User: Which surface of the target does this minibinder cover? The target is a DUF2380 domain-containing protein from Xanthobacteraceae, and the binder has 74 residues.

Target: MHRSFRNLAGALALGAACLIAAFQPAAAQGIATDMDLRGITSLRVTASPMTVDSLDCSVESAAMVRELRQQLVSEGMKATDSDAALAVVTVLSTRDANTDVCNSTLMLGAYKKASFFDKDVGWIRTGYVVMWQSAVLVSSPSETHSVQVRDGLAKLGDALLGDWRNANRPVNSASSQ

Starting binder: SSDDDVVEMISRVRDLKTGKTYTLFQEISKKGVEMRLEDEDGNEVDPASLVDSDGYYFFIQDLDSEAVLFILNL

Modelled complex:
């Protein structure tokens, strides 16, 4: 499968700046993107199949999964083995032998298993929907790359947790009347 | 779909120290990742030339969710 979107660069520039600023809570309005994490109490943390441990760049997926899991649990999520909702870490690393610099695309996504009626085939289908995702490119000398990638993951985890707390903030209820 | 196909991702990335944006090209397969970074004029840039000895972060602004879901096999 071949995907190329060379013409999309300008359309999302504002979205990136908003993500960096997204440590601010969303408004109390029911804006769908902030509420996608509402009701989530646990995420099973895993590494994507494309995350291959790289000795040259000190990428160790098991350690990253453990650290993210502990980060999420320390902030109030429940640890789980259920595949109902996933936090998936993806790391795609390359090392430039000439410069001894490692480049890692570090992605974090939250996905929820969902079922829907598929009118084209006439029955219920099950799949995953994207609730949240973010990514960074980490560039560093190989000898410090493990620290930089783990720090990058912690930053992505903090962004996920911030949006998660915002989605689960109690709505001010004046409806008691 | 074929497991040996190459997925191409093209993303805008922002250097968090300078605020400058670049285009990141990635070709992703089970064999590995090839990547290339271009400036606003389309000239190839070595990421190492943009970072100091402590390394750096580029925020990926427009992550292609369809490509990600394909990579995750979800």
């Amino acid at each position: 499968m071949h995907r190329s979107f060379r013409n999309l660069a300008g359309a999302l520039a504002l979205g990136a700046a908003c993500l960096i600023a997204a440590f601010q809570p969303a408004a109390a309005q029911g804006i769908a993107t902030d509420m996608d994490l509402r009701g989530i109490t646990s995420l099973r943390v895993t590494a994507s199949p494309m995350t291959v441990d790289s000795l040259d760049c000190s990428v160790e997926s098991a350690a990253m999964v453990r650290e993210l899991r502990q980060q999420l649990v320390s902030e109030g999520m429940k640890a789980t083995d259920s595949d109902a909702a996933l936090a998936v870490v993806t790391v795609l690393s390359t090392r430039d032998a000439n410069t001894d610099v490692c480049n890692s695309t570090l992605m974090l996504g939250a996905y929820k298993k969902a079922s829907f009626f598929d009118k084209d085939v006439g029955w219920i289908r099950t799949g995953y929907v994207v609730m949240w995702q973010s990514a960074v490119l980490v560039s560093s000398p190989s000898e410090t790359h493990s620290v930089q990638v783990r720090d990058g993951l912690a930053k992505l985890g903090d962004a996920l947790l911030g949006d998660w707390r915002n989605a689960n903030r109690p709505v001010n209820s004046a409806s008691s009347q | 779909s074929s497991d040996d196909d190459v997925v191409e991702m093209i993303s805008r990335v922002r250097d968090l120290k300078t605020g400058k944006t670049y285009t990141l090209f990635q070709e992703i397969s089970k064999k590995g990742v090839e990547m290339r970074l271009e400036d606003e004029d389309g000239n190839e840039v070595d990421p190492a030339s943009l970072v100091d000895s402590d390394g750096y972060y580029f925020f990926i602004q427009d992550l292609d969710s369809e490509a990600v879901l394909f990579i995750l096999n979800l």

Model: It covers a sheet face that includes target Leu92, Thr105, Tyr111 and Leu137. The binder's fourth strand pairs with the sheet's edge, along target Ala135 to Ser139, and its helix lies against target Val88 and Tyr111. All structures and outcomes here are computed, with no experimental confirmation. Each trial is compared with the parent, the best design so far.

User: Does the binder lose or gain affinity with Phe59 to Arg in its fourth strand and Leu74 to Ile at its end?

Model: It loses a great deal of predicted affinity. Phe59 only grazes target Ser134 to Val136, while Leu74 rests on target Tyr111 and Tyr128. The variant cannot be placed reliably. A charge beside the paired strands or a reshaped terminal side chain could be responsible.

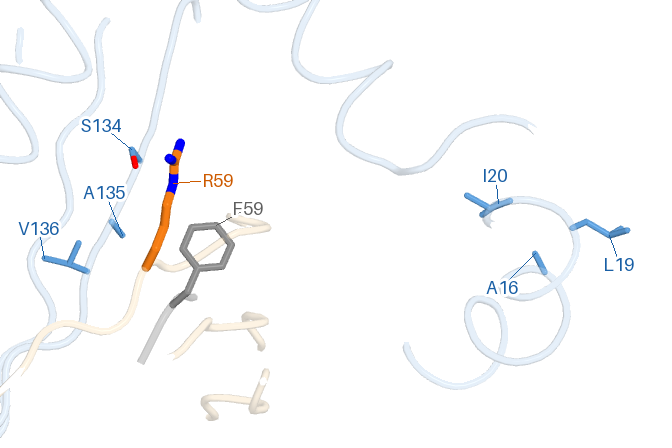
Binder Phe59 to Arg near target Ser134, Ala135 and Val136, with the old side chain gray, the new one orange and target residues blue. Dashes in these pictures mark polar contacts in a single prediction; some don't hold up in repeat predictions, and the text doesn't count them.

User: Is Glu66 to Lys, in the binder's helix, a gain-of-affinity replacement?

Model: No, it sharply reduces predicted affinity. Glu66 forms a salt bridge with target Arg3, so lysine plausibly turns attraction into repulsion, although there is no dependable pose to show it.

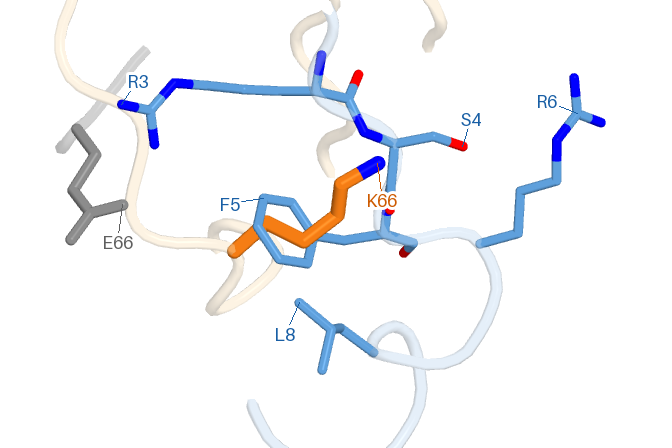
Binder Glu66 to Lys, overlaid on the parent's pose near target Arg3 and Arg6.

User: Is Asp5 to Val near the binder's beginning, with Met35 to Ser in its third strand, an improvement?

Model: No, it's a large predicted step backward, leaving the binding mode uncertain. Asp5 hardly reaches target Met1, whereas Met35 lies against target Asn103 and Leu137. Small, polar serine may leave that space unfilled, but its effect isn't isolated.

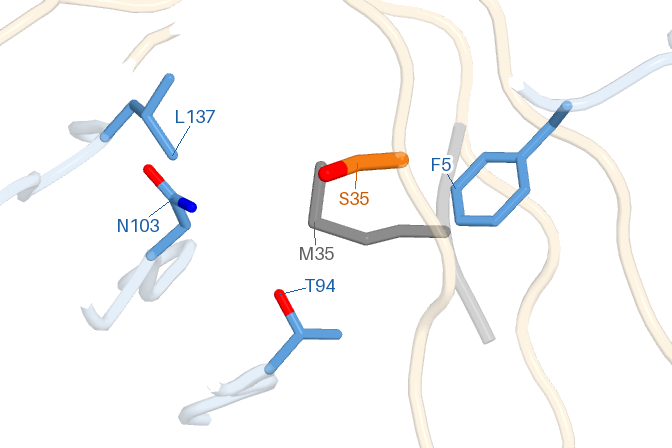
Binder Met35 to Ser beside target Thr94, Asn103 and Leu137.

User: Is affinity lost or gained with Pro47 to Phe in a binder loop and Tyr57 to Trp in the fourth strand?

Model: Predicted affinity is gained, and this becomes the parent. Pro47 touches target Asn103, and phenylalanine also reaches Leu137, perhaps burying more nonpolar surface. Tyr57 hydrogen bonds to Gln148, Asp151 and Gly152 on the target's helix. Tryptophan keeps a bond to Gln148 and lies against Asp151, Gly152 and Lys155, giving up target Val138. Either replacement could supply the gain.

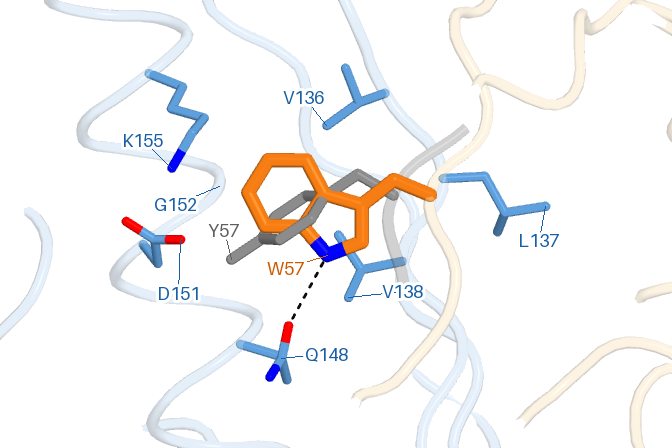
Binder Tyr57 to Trp among target Val138, Gln148, Asp151, Gly152 and Lys155.

User: Do Gln26 to Leu, in the binder's second strand, and Phe47 to His raise affinity?

Model: No, modelled affinity falls steeply, and no trustworthy complex emerges. Leucine cannot make Gln26's hydrogen bond to target Thr105, and histidine offers a more polar ring where Phe47 meets target Asn103 and Leu137. Either or both may matter.

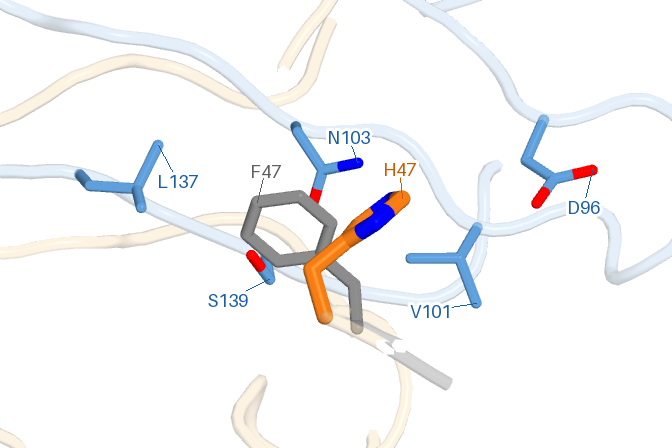
Binder Phe47 to His, overlaid on the parent's pose near target Asn103 and Leu137.

User: Does the binder improve with Ser29 to Val in the second strand and Asp54 to Tyr in a loop?

Model: No, it's predicted to be far worse. Ser29 skims target Met50, and Asp54 has a backbone hydrogen bond with target Gln148. The variant's placement is unresolved, and these modest contacts don't explain so large a drop.

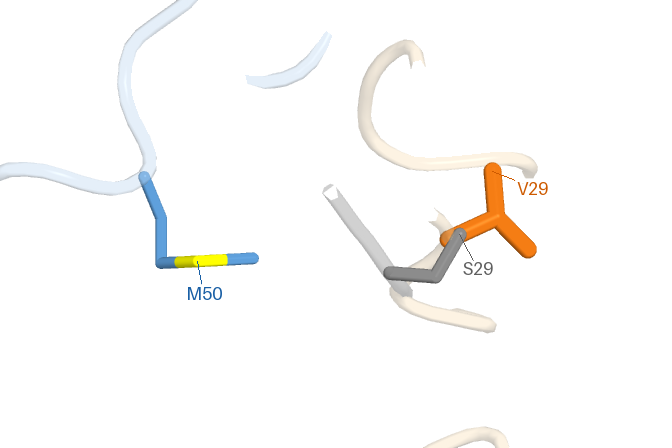
Binder Ser29 to Val, overlaid on the parent's pose near target Met50.

User: Does Arg14 to Lys, in the binder's first strand, lose or gain affinity?

Model: Neither, by prediction, so the parent stays. Both side chains are positive, and neither holds a contact with the target. Binder Trp57 picks up target Val138 without evident benefit.

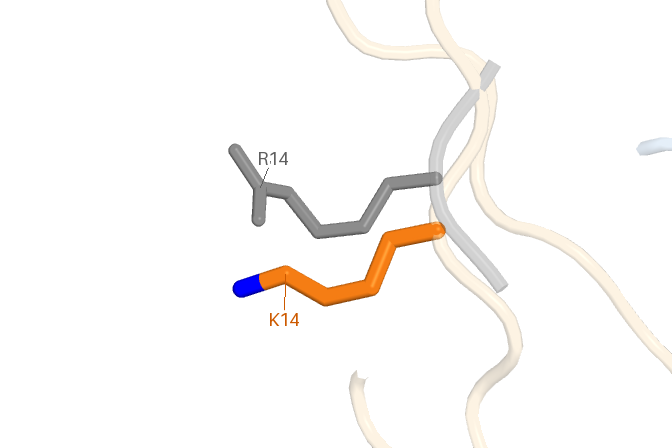
Binder Arg14 to Lys, with no target residue close enough to draw.

User: Are Ser29 to Gly and Asp52 to Lys, the latter in a binder loop, a gain-of-affinity pair?

Model: No, they greatly reduce expected affinity and leave no convincing pose. Ser29 and Asp52 only brush target Met50 and Pro141, respectively. Glycine might loosen the strand, or the charge reversal might disturb the loop, but the contacts give no answer.

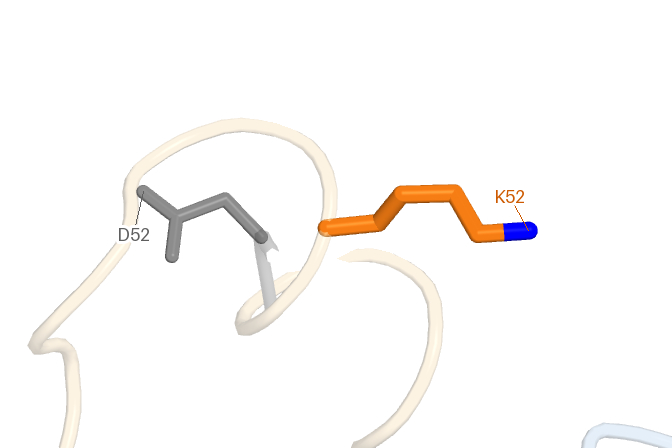
Binder Asp52 to Lys, overlaid on the parent's pose with no target residue nearby.

User: Is Phe58 to Ser, in the binder's fourth strand, an improvement over the parent?

Model: No, it's a major step backward in the prediction. Phe58 pairs backbone to backbone with target Leu137 and also presses against it. Serine could still make that hydrogen bond, yet the variant finds no reliable placement, suggesting that the large hydrophobic ring supports the pairing.

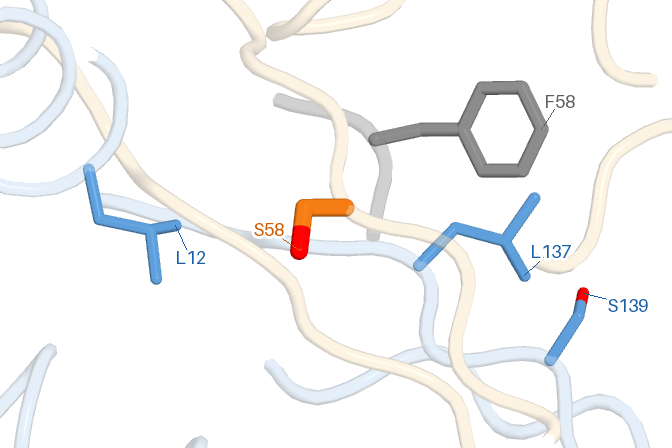
Binder Phe58 to Ser, overlaid on the parent's pose near target Leu137 and Ser139.

User: Which way does affinity move with Lys17 to Val, in a binder loop, and Trp57 to Tyr?

Model: Computed affinity holds about level, and the parent stays. Position 17 has no lasting target contact either way. Tyrosine sits on target Val138 and Gly152, without tryptophan's hydrogen bond to Gln148. Either ring seems acceptable, which points tentatively to Phe47 as the source of the earlier gain.

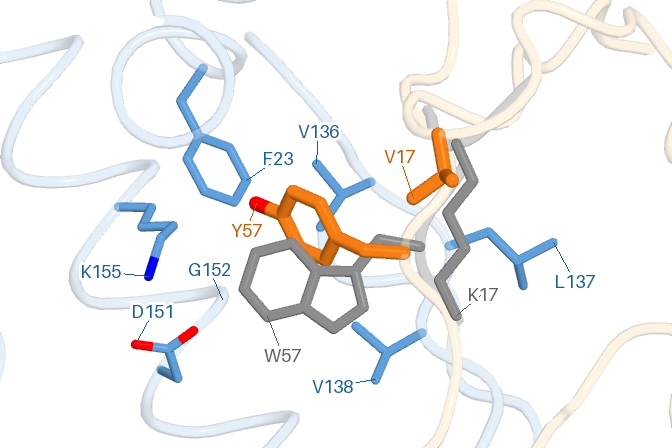
Binder Trp57 to Tyr and Lys17 to Val, with target Val138, Asp151, Gly152 and Lys155.

User: Is Ser65 to Lys, in the binder's helix, a gain-of-affinity replacement?

Model: No, predicted affinity is essentially unchanged, so it isn't kept. Serine hydrogen bonds to target Gln133, while lysine lies along target Val130 and Gln133. The added packing may offset the lost bond.

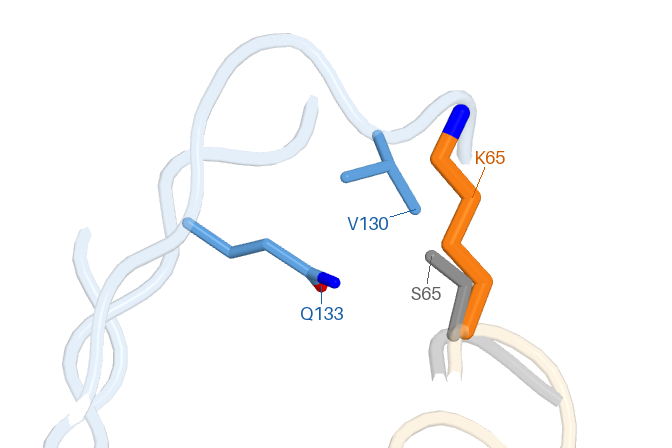
Binder Ser65 to Lys beside target Val130 and Gln133.

User: Is Phe58 to Val, with Leu63 to Gln in the loop before the binder's helix, an improvement?

Model: No, it's predicted to be much worse, with no settled pose. Valine offers target Leu137 less surface than Phe58 does, and glutamine puts a polar group where Leu63 meets target Met107 and Gln133 to Ala135. Both plausibly erode hydrophobic packing, in unknown shares.

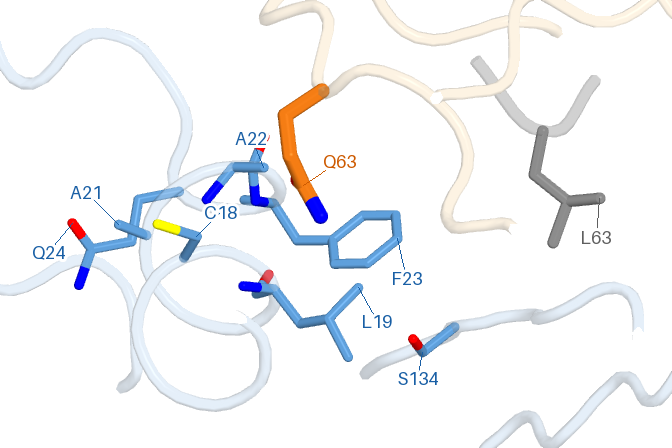
Binder Leu63 to Gln, overlaid on the parent's pose near target Ala22, Phe23 and Ser134.

User: Does Asp15 to Asn, in the binder's first strand, lose or gain affinity?

Model: It gains predicted affinity and is carried forward. Neither residue steadily touches the target, though binder Trp57 adds a contact with target Val138. That contact also appears with Arg14 to Lys, without a gain, so it is a poor explanation. Removing the negative charge may help indirectly.

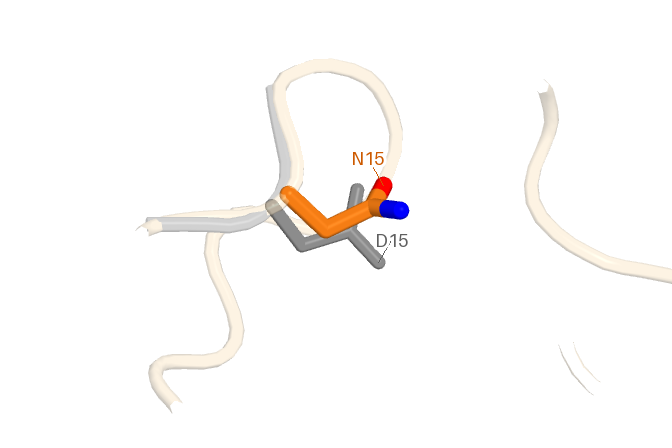
Binder Asp15 to Asn, with no target residue close enough to draw.

User: Does Tyr56 to Ala, in the binder's fourth strand, raise affinity?

Model: Yes, modelled affinity improves, making this the parent. Alanine keeps the backbone hydrogen bond with target Ser139 but sheds tyrosine's contacts with target Ser140, Pro141 and Gln148. Elsewhere, binder Met9 reaches target Met107, and binder Met35 trades target Thr105 for Leu92. Less bulk may let the binder settle better across the sheet.

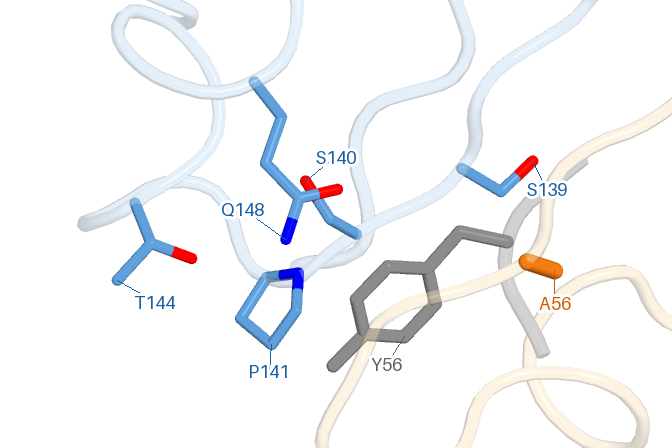
Binder Tyr56 to Ala beside target Ser139, Ser140, Pro141 and Gln148.

User: Is the binder with Met35 to Thr and Phe58 to Val an improvement?

Model: No, the prediction puts it far behind, without a credible pose. Met35 spans target Leu92, Thr94, Asn103 and Ser104, and Phe58 covers target Leu137. Short, branched side chains probably cannot fill the same space, though neither replacement is tested alone.

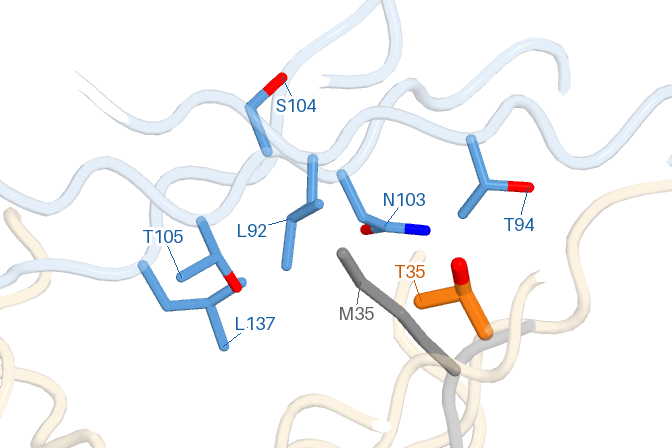
Binder Met35 to Thr, overlaid on the parent's pose near target Leu92, Thr94 and Asn103.

User: Does the binder lose or gain affinity with Gln26 to Met?

Model: Neither gain nor loss is predicted, and glutamine stays. Methionine still lies against target Thr105 without the hydrogen bond, so that bond seems dispensable. The earlier drop with Leu26 and His47 may instead reflect leucine's branched shape or the histidine.

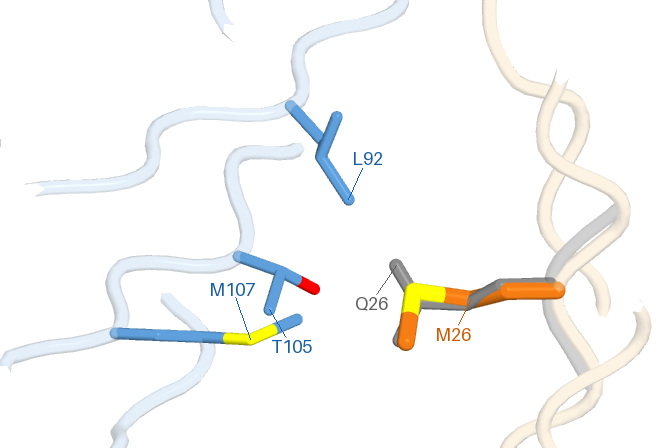
Binder Gln26 to Met near target Leu92, Thr105 and Met107, with the parent overlaid on the new pose.

User: Is Gln61 to Lys, just past the binder's fourth strand, a gain-of-affinity replacement?

Model: No, expected affinity is about the same, and the parent stands. Neither side chain consistently engages the target, which may be why the added charge is tolerated.

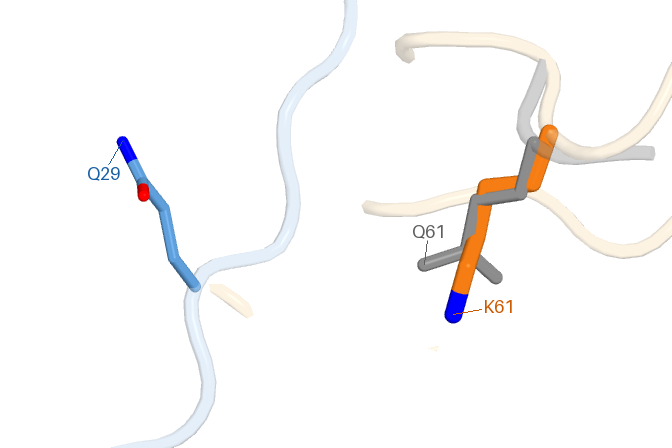
Binder Gln61 to Lys near target Gln29.

User: Is Met35 to Glu, with Gly55 to Thr just before the binder's fourth strand, an improvement?

Model: No, it's a predicted step backward. Glutamate exchanges methionine's broad packing for a hydrogen bond to target Thr94. Threonine leans on target Ser140 and Gln148, which glycine scarcely reaches. The binder shifts, and its Trp57 loses the bond to target Gln148. Charge on the sheet face or crowding at the loop could be the cause.

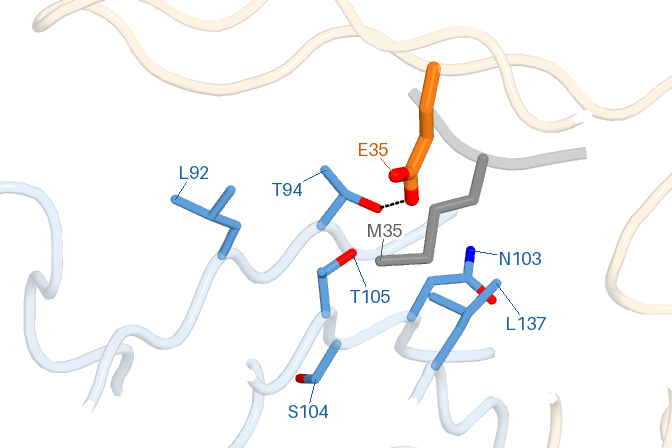
Binder Met35 to Glu among target Leu92, Thr94, Asn103 and Leu137.

User: Which design is best overall, and what does this target want from a binder?

Model: The best carries Asp15 to Asn, Pro47 to Phe, Tyr56 to Ala and Tyr57 to Trp. It is predicted to bind far better than the start, with a confidently modelled interface.

Final binder: SSDDDVVEMISRVRNLKTGKTYTLFQEISKKGVEMRLEDEDGNEVDFASLVDSDGAWFFIQDLDSEAVLFILNL

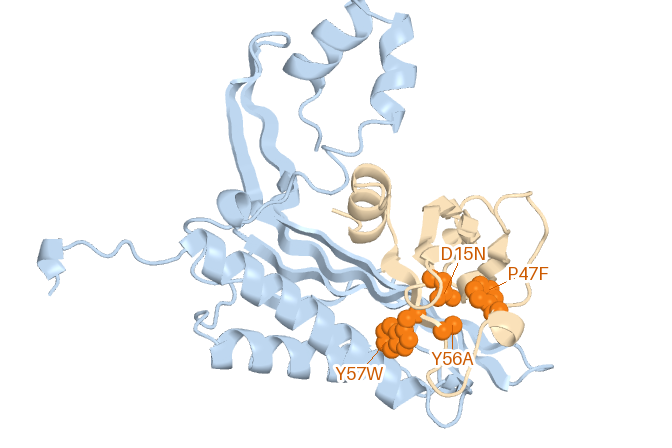
The final complex, with the target pale blue, the binder pale orange and side chains that differ from the start as orange spheres.

The predictions favor a binder strand paired with the target's sheet edge, joining binder positions 56, 58 and 60 to target Ser139, Leu137 and Ala135. Along it, they prefer small alanine to tyrosine at 56, accept tryptophan or tyrosine at 57 against the target's helix, and favor phenylalanine at 58.

Across the sheet face, they favor long, uncharged side chains: methionine at binder position 35, and glutamine or methionine at 26. Phenylalanine probably helps at 47, and leucine appears to suit 63, though the evidence at 35, 47 and 63 comes from paired replacements. Binder Leu69 and Leu72 cover target Tyr111 but are never varied. Away from the interface, asparagine is preferred to aspartate at 15.

The predictions argue against shrinking binder Phe58, putting short or charged residues at 35, or reversing the charge of Glu66, even though its starting salt bridge is not among the final contacts.